# Mutating a minibinder against a sensor histidine kinase

Our target was a sensor histidine kinase from Actinomycetes, possibly a single domain of it.

Target sequence: EIRELARGLHPSVLSERGLVKALEALVLSAAVPVDLQTEDGPGPDLPEPIGAAAYYVVAEGLANTHKHAGASRVVIRTSTEGETLVVEVFDDGVGGADQEGSGLRGLADRVEALGGTLALESPVGGGTRLVARVPLA

Starting minibinder: SLREELKELIEELAKEYNLSEISVFIAQAFIDTLLSIKDKNRRKKVYKFVDRRLKKRFPEEEYKELGKVLYAIFKRLNQ

A model of the two together, with the target as the first chain:
């Protein structure tokens, strides 16, 4: 469910300091070590709805990692491929999750409203990867 | 609810200790991290891990107050 995307639920840090600062702060509360890779990501002029979607993809990815014990590390990457923002959250956990069972419908709806896609890959024994692709234009 | 109770607690402590906006955000995210974890022993290990990480990353004066807030959250959630 996307309750955190309701009015006023994303943090003011995101709107005031931008996506990179918000993600840097968010990962400090994570239950496992996080490798945050934002150097190839979008610049500071990111439209607020796209920044919020990216933030929420990461927050939900981390929440799912925390629910499913077994991960020892998370990699979070933001990048731009052409005019598309790509946000990836990968954990090295047990895998075997599917998108319906992971409570991601509301997040998928939000990403799709921006013209993007949300995909989950979670082969058993191969960790879980959540990927959002959001057009920048 | 417990989530709302903890958010009100953070707001009160933020005023009392003059916490930065970043420290408040980290504390709120920590609520969500612990609420995602059902096992009390795992919550305790995670609290210790997060507390140690913040102690290393924050200046001593900022961590002193943030650490108190993290502990209050952990104690309330792990009753």
């Amino acid at each position: 469910e996307i309750r955190e995307l309701a009015r006023g639920l994303h943090p003011s840090v995101l709107s005031e300091r931008g996506l990179v600062k918000a993600l840097e702060a968010l990962v400090l509360s994570a239950a496992v070590p996080v490798d945050l890779q934002t150097e190839d990501g979008p610049g500071p002029d990111l439209p607020e709805p796209i920044g919020a979607a990216a933030y929420y993809v990461v927050a939900e990815g981390l929440a799912n990692t925390h629910k499913h014990a077994g991960a020892s590390r998370v990699v979070i990457r933001t990048s731009t491929e052409g005019e598309t923002l790509v946000v990836e959250v990968f954990d090295d956990g047990v895998g075997g999750a599917d998108q319906e069972g992971s409570g991601l419908r509301g997040l998928a709806d939000r990403v799709e409203a921006l013209g993007g896609t949300l995909a989950l890959e979670s082969p058993v024994g191969g960790g879980t990867r959540l990927v959002a692709r959001v057009p920048l234009a | 609810s417990l989530r709302e109770e903890l958010k009100e607690l953070i707001e009160e402590l933020a005023k009392e200790y003059n916490l930065s906006e970043i420290s408040v955000f980290i504390a709120q995210a920590f609520i969500d991290t612990l609420l995602s974890i059902k096992d009390k022993n795992r919550r305790k290990k995670v609290y210790k891990f997060v507390d140690r990480r913040l102690k290393k990353r924050f200046p001593e004066e900022e961590y002193k107050e943030l650490g108190k807030v993290l502990y209050a959250i952990f104690k309330r959630l792990n009753q």

Every structure and every effect on binding described here came from computation, not from experiment.

## Trial 1: R3W/I26F

Judged against the parent, meaning the best design so far, the R3W/I26F variant's predicted hold was far looser. In the binder's second helix, Ile26 had rested against target Ala25 and made a backbone hydrogen bond to Ser29. Phe26 leaned on Leu28 and Ser29 without that bond, perhaps too bulky to sit as closely. Trp3, in the first helix, only grazed the target. The starting design remained the parent.

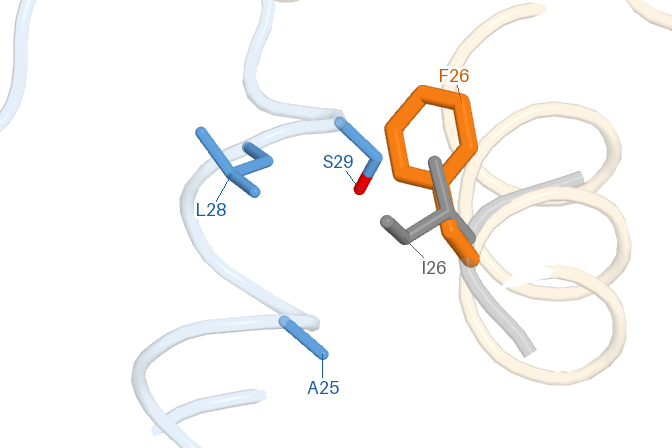
I26F beside target Ala25, Leu28 and Ser29, with the old side chain gray, the new one orange and target residues blue. Each close-up shows one of several predicted models, with close polar atoms joined by dashes; the discussion ignores those that don't recur across predictions.

## Trial 2: K7E/F25L

The predicted outcome of K7E/F25L was a gain in binding. Binder Phe25, in the second helix, had touched target Pro11, Val13, Ala25, Leu26 and Tyr55; the smaller Leu25 met Lys21 instead. Binder Glu21 left the like-charged target Glu16 for a salt bridge with Lys21, while Glu7, in the first helix, brushed target Arg7. Better charge pairing may have helped, though we could credit neither mutation alone. This became the parent.

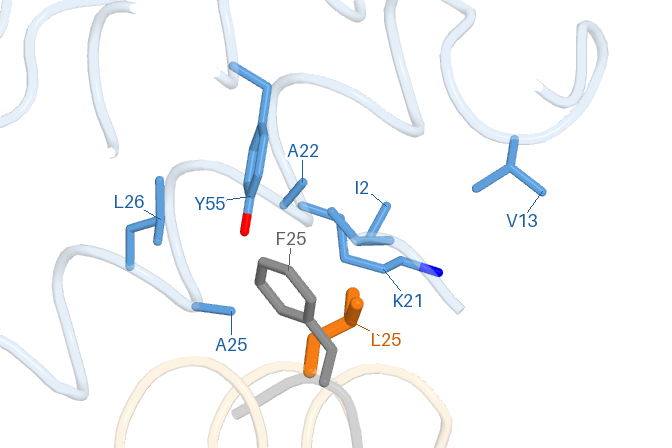
F25L with target Val13, Lys21, Ala25, Leu26 and Tyr55.

## Trial 3: Q28K/D32Y/R42F

With Q28K/D32Y/R42F, the modelled hold loosened sharply. Arg42, in the binder's third helix, had hydrogen-bonded to the backbone of target His66 and touched Ala69. Phenylalanine cannot donate that bond, and it merely skimmed His66. Binder Lys28 made no lasting contact, Tyr32 made only glancing ones, and Arg57 lost its salt bridge to target Glu24.

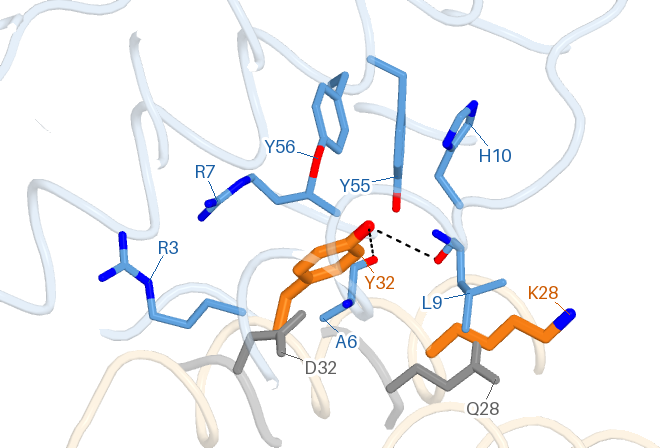
D32Y and Q28K near target Arg7, Leu9, Tyr55 and Tyr56.

## Trial 4: R42I/R57K

Against the parent, R42I/R57K was predicted to hold far more loosely, and no reliable complex emerged. Lysine kept the charge that binder Arg57 had paired with target Glu24. Isoleucine could not supply Arg42's hydrogen bond to target His66, making it the likelier culprit.

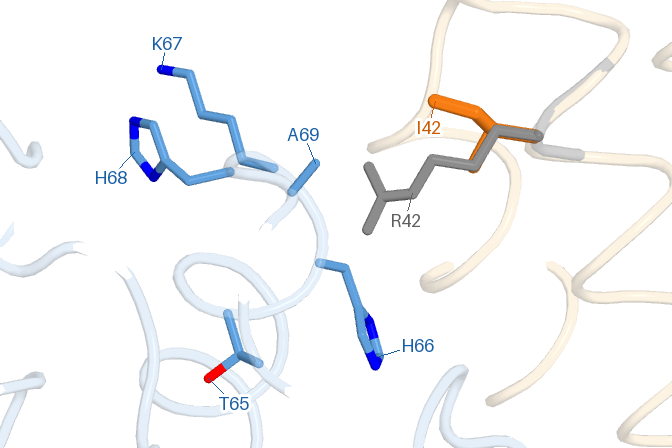
R42I overlaid on the parent's pose, near target His66 and Ala69.

## Trial 5: R3K/V24L/R53L

The computed outcome of R3K/V24L/R53L was a large loss of binding, with the binder's placement uncertain. Binder positions 3 and 24 had lacked lasting target contacts. But Arg53, in the third helix, had hydrogen-bonded to the backbone of target Val27, Leu28, Ala30 and Val32, something a leucine side chain cannot do.

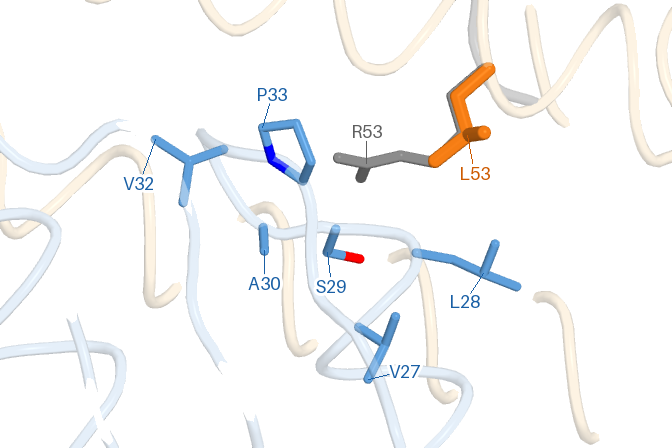
R53L overlaid on the parent's pose, near target Val27, Leu28, Ala30 and Val32.

## Trial 6: E21D/R42A/F49L

With E21D/R42A/F49L, the predicted hold weakened greatly. Each binder side chain got smaller, and each gave something up. Asp21 lost the salt bridge to target Lys21 and sat near negative Glu16. Ala42 no longer reached the target. And where Phe49, in the third helix, had covered target Ala31, Val32 and Pro33, leucine scarcely reached Ala31.

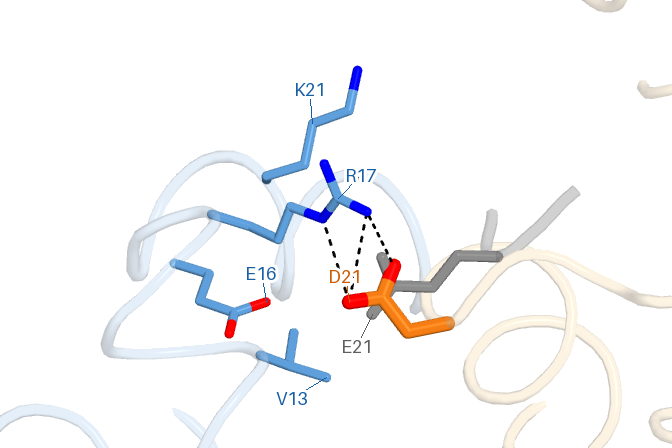
E21D with target Glu16 and Lys21.

## Trial 7: R42S/R53I

Compared with the parent, the R42S/R53I variant's modelled hold was far looser, with no dependable binding position. Both binder arginines had bonded to the target's backbone. Serine was probably too short to substitute, and isoleucine's side chain has no hydrogen-bond donor.

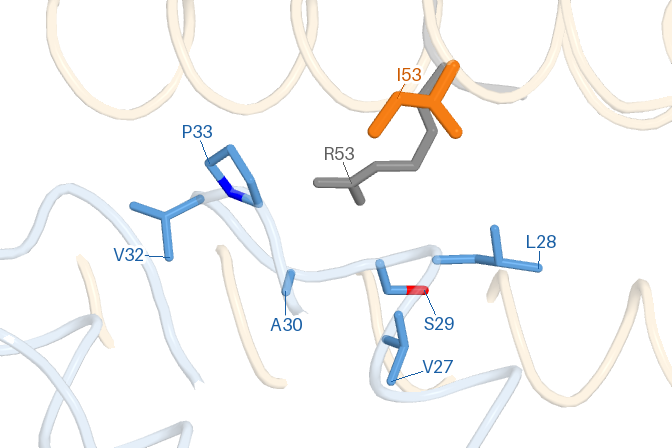
R53I overlaid on the parent's pose, near target Val27, Leu28, Ala30 and Val32.

## Trial 8: A29L/F49W

The predicted result of A29L/F49W was a steep loss of binding, and the complex was left unresolved. Binder Ala29, in the second helix, had nestled against target Leu26, and Phe49 against Ala31 through Pro33. Both replacements were hydrophobic but larger, so crowding was a plausible cause.

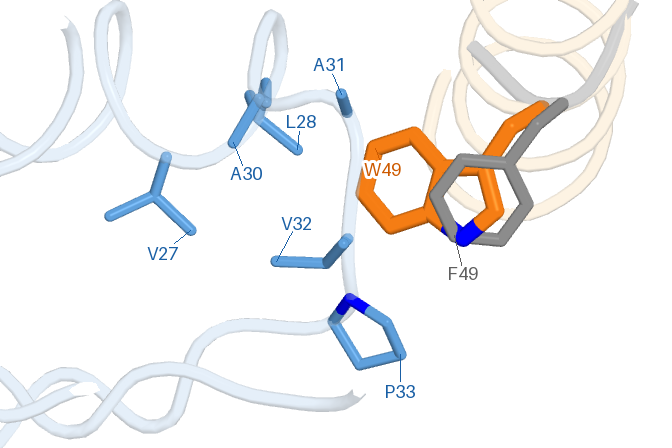
F49W overlaid on the parent's pose, near target Ala31, Val32 and Pro33.

## Trial 9: R42M/F49L/R57A

With R42M/F49L/R57A, the computed hold slackened drastically, leaving no trustworthy arrangement. The binder gave up Arg42's hydrogen-bonding tip, Phe49's aromatic ring and Arg57's charge opposite target Glu24. We could not tell which mattered most.

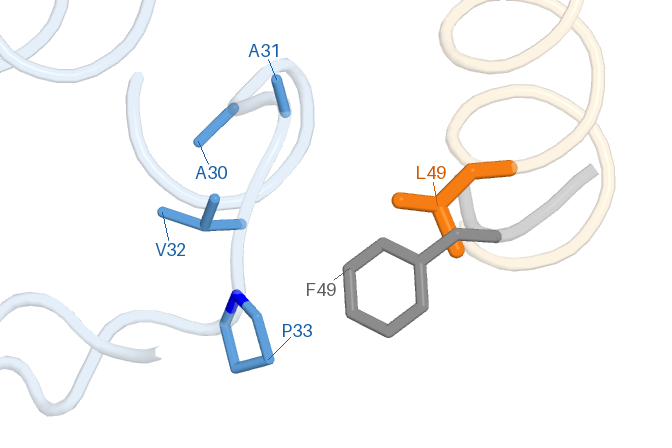
F49L with target Ala31, Val32 and Pro33.

## Trial 10: E21W/R57Q

Relative to the parent, E21W/R57Q had a far looser predicted hold and no convincing fit. Both mutations removed a charge that had formed a salt bridge: binder Glu21 with target Lys21, and binder Arg57 with target Glu24. Tryptophan's bulk may also have interfered.

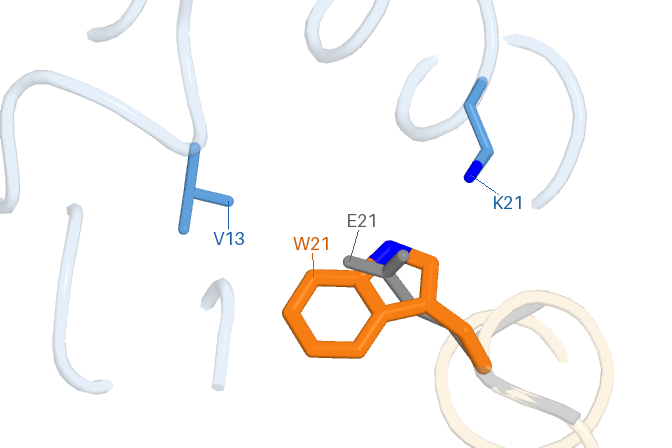
E21W overlaid on the parent's pose, near target Val13 and Lys21.

## Trial 11: E21R/L25E/S36T

The modelled outcome of E21R/L25E/S36T was a large loss of binding, without a credible complex. Arginine reversed the binder's charge opposite target Lys21, and glutamate put a charge where hydrophobic Leu25 had been. Threonine added a branch where binder Ser36 had met target His66. Any of these could have hurt.

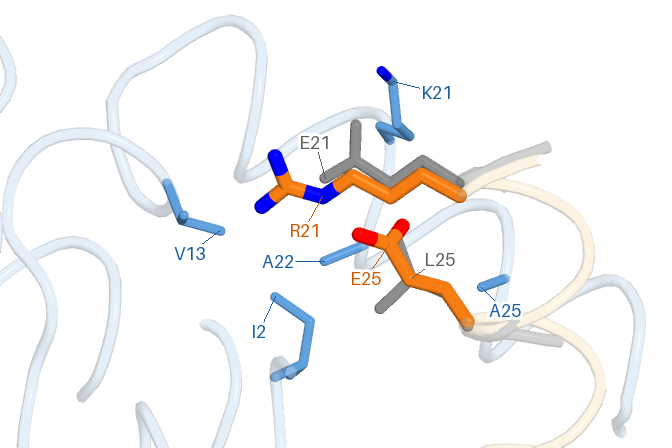
L25E and E21R overlaid on the parent's pose, near target Val13, Lys21 and Ala25.

## Trial 12: D32E/T33W/V50K

With D32E/T33W/V50K, the expected hold loosened severely, and the binder could not be placed reliably. Binder Thr33, in the second helix, had hydrogen-bonded to target Ser29's backbone and touched His66, while Val50 had also rested against Ser29. Tryptophan and lysine may have overfilled that space. Asp32 had made no lasting target contact.

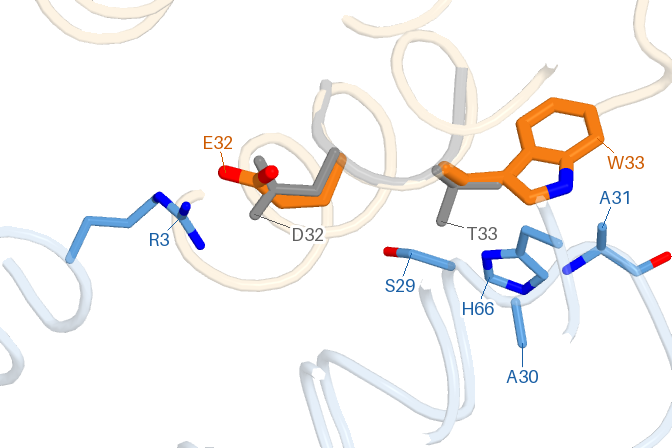
T33W and D32E overlaid on the parent's pose, near target Ser29, Ala31 and His66.

## Trial 13: R3I/Q28A/T33R

Set beside the parent, R3I/Q28A/T33R had a much looser computed hold and no settled position. Of these binder residues, only Thr33 had steadily engaged the target. Arginine can donate hydrogen bonds, but it was probably too long to reproduce threonine's bond to target Ser29.

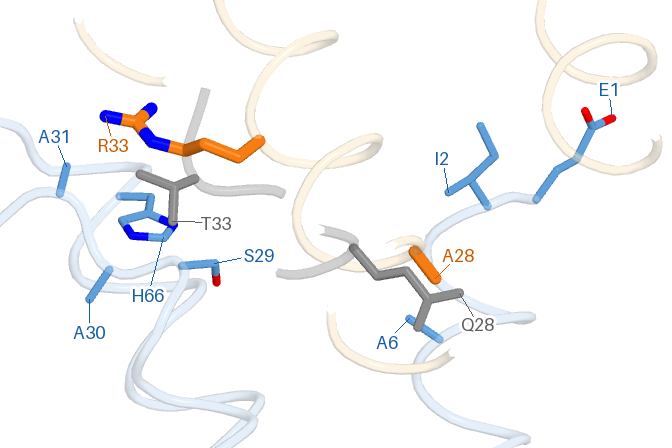
T33R and Q28A near target Ser29, Ala31 and His66.

## Trial 14: D32N/R57A

The predicted outcome of D32N/R57A was no real change in binding. Binder Asn32, like the aspartate before it, stayed clear of the target. Ala57 gave up the salt bridge to target Glu24 and just brushed Leu28, while binder Ser36 picked up target Ala63. So that bridge looked dispensable, and we kept the parent.

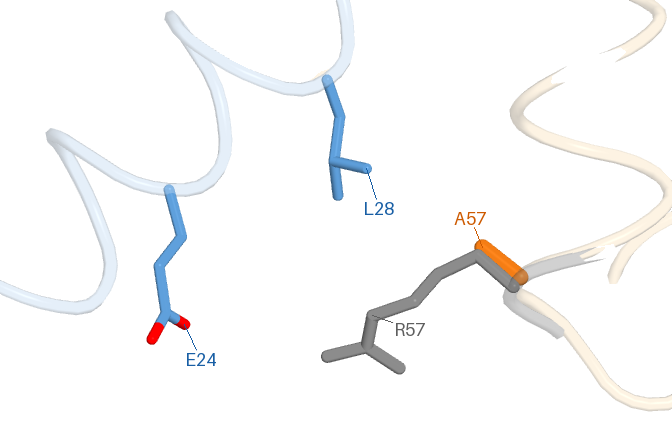
R57A with target Glu24 and Leu28.

## Trial 15: I22V/V24L/R42L

With I22V/V24L/R42L, the modelled hold became far weaker, and the docking was uncertain. Valine shortened binder Ile22, which had touched target Lys21 and Ala25; position 24 had no regular partner. Leucine at 42 could not make the hydrogen bond to target His66, a recurring suspect.

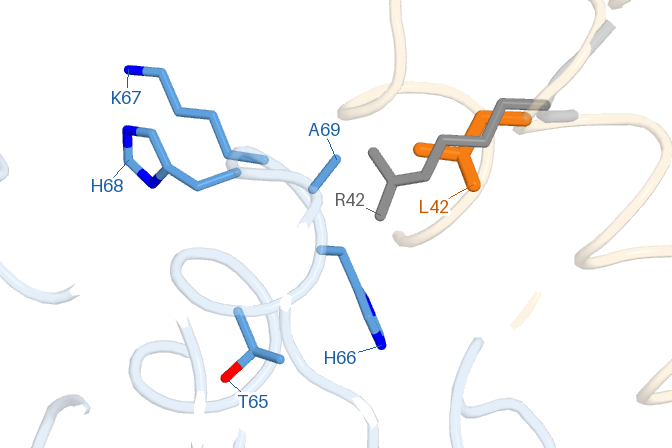
R42L overlaid on the parent's pose, near target His66 and Ala69.

## Trial 16: A29K/F30R/R53L

Judged against the parent, A29K/F30R/R53L was predicted to hold far more loosely, with no believable complex. Long, charged side chains replaced binder Ala29, beside hydrophobic target Leu26, and Phe30, which had grazed Ser29. Leucine again removed Arg53's means of bonding to the target's backbone.

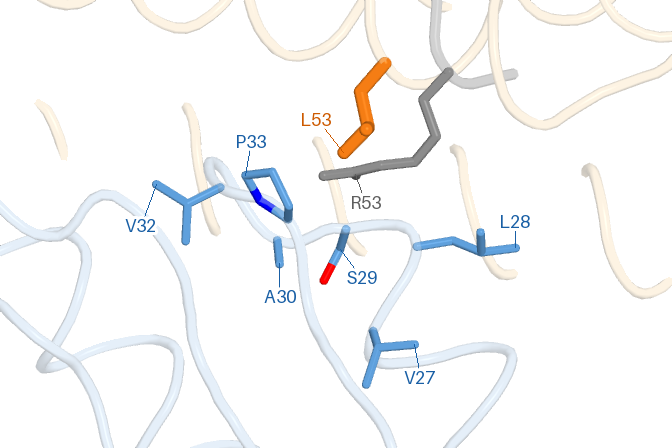
R53L with target Val27, Leu28, Ala30 and Val32.

## Trial 17: Q28N/R42I

The computed result of Q28N/R42I was a heavy loss of binding, with no clear placement. Binder Gln28 had no steady target partner, and asparagine was a mild change. That pointed toward Arg42 and its hydrogen bond to target His66, without proving the case.

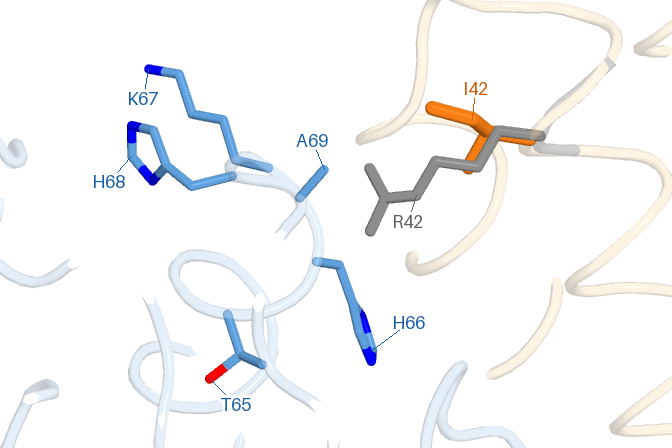
R42I overlaid on the parent's pose, near target His66 and Ala69.

## Trial 18: A29N/S36D/R53K

With A29N/S36D/R53K, the predicted hold tightened. Binder Asn29 kept alanine's contact with target Leu26 and added a hydrogen bond to Tyr55. Where Ser36 had touched only target His66, Asp36 also reached Ala63 and Lys67, whose positive charge may have suited it. Lys53 preserved the backbone bonds to target Val27, Leu28 and Ala30, though not Val32.

Notice that binder Glu21 lost its salt bridge and returned toward target Glu16, so that bridge was apparently not essential either. The gain belonged to the mutations as a group, and this became the parent.

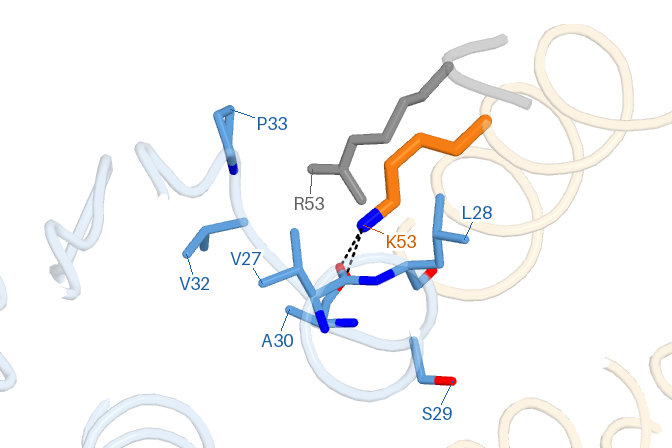
R53K with target Val27, Leu28, Ala30 and Val32.

## Trial 19: E21R/F30M

Against this new parent, the E21R/F30M variant's modelled hold was far looser. Binder Arg21 removed the like-charge pairing with target Glu16 and hydrogen-bonded to Ser12. Met30 grazed target Ser29, as phenylalanine had, and binder Ile26 lost touch with target Leu28. These contacts did not explain so large a drop. The parent stayed.

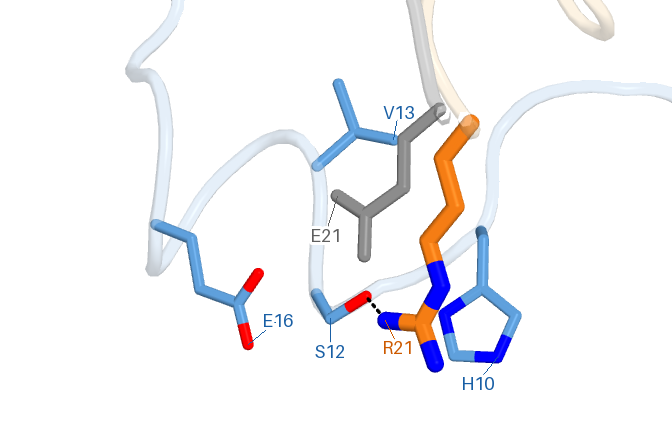
E21R with target Ser12, Val13 and Glu16.

## What this target wanted

The best design came from trial 18. It carried K7E/F25L/A29N/S36D/R53K and was predicted to bind better than the start, with a confidently modelled interface.

Final sequence: SLREELEELIEELAKEYNLSEISVLIAQNFIDTLLDIKDKNRRKKVYKFVDRKLKKRFPEEEYKELGKVLYAIFKRLNQ

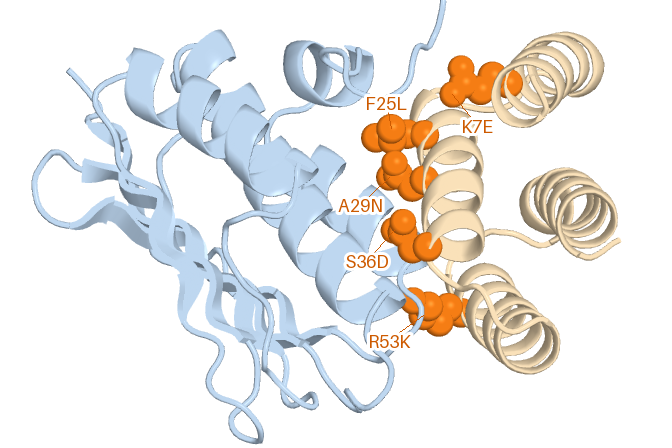
The whole final complex, target pale blue and binder pale orange, with side chains that differ from the start as orange spheres.

The predictions favored long, positive hydrogen-bond donors facing the target's backbone: arginine at binder position 42 for His66, and lysine or arginine at 53 for Val27, Leu28 and Ala30. They favored hydrophobic contact from binder Ile22, Leu25 and Ile26 along target Val13, Ala25 and Leu28, and from Phe49 over Ala31 through Pro33. Compact polar side chains suited the middle and end of the second helix: Asn29 toward target Tyr55, Thr33 toward Ser29, and Asp36 beside His66 and Lys67.

What they disfavored was a hydrophobic or short residue at binder position 42, a hydrophobic one at 53, long or bulky side chains at 29 and 33, and leucine or tryptophan at 49. Every replacement of binder Glu21 also fared badly, although neither its salt bridge nor Arg57's seemed necessary. Because mutations always came in groups, each of these preferences remained an inference.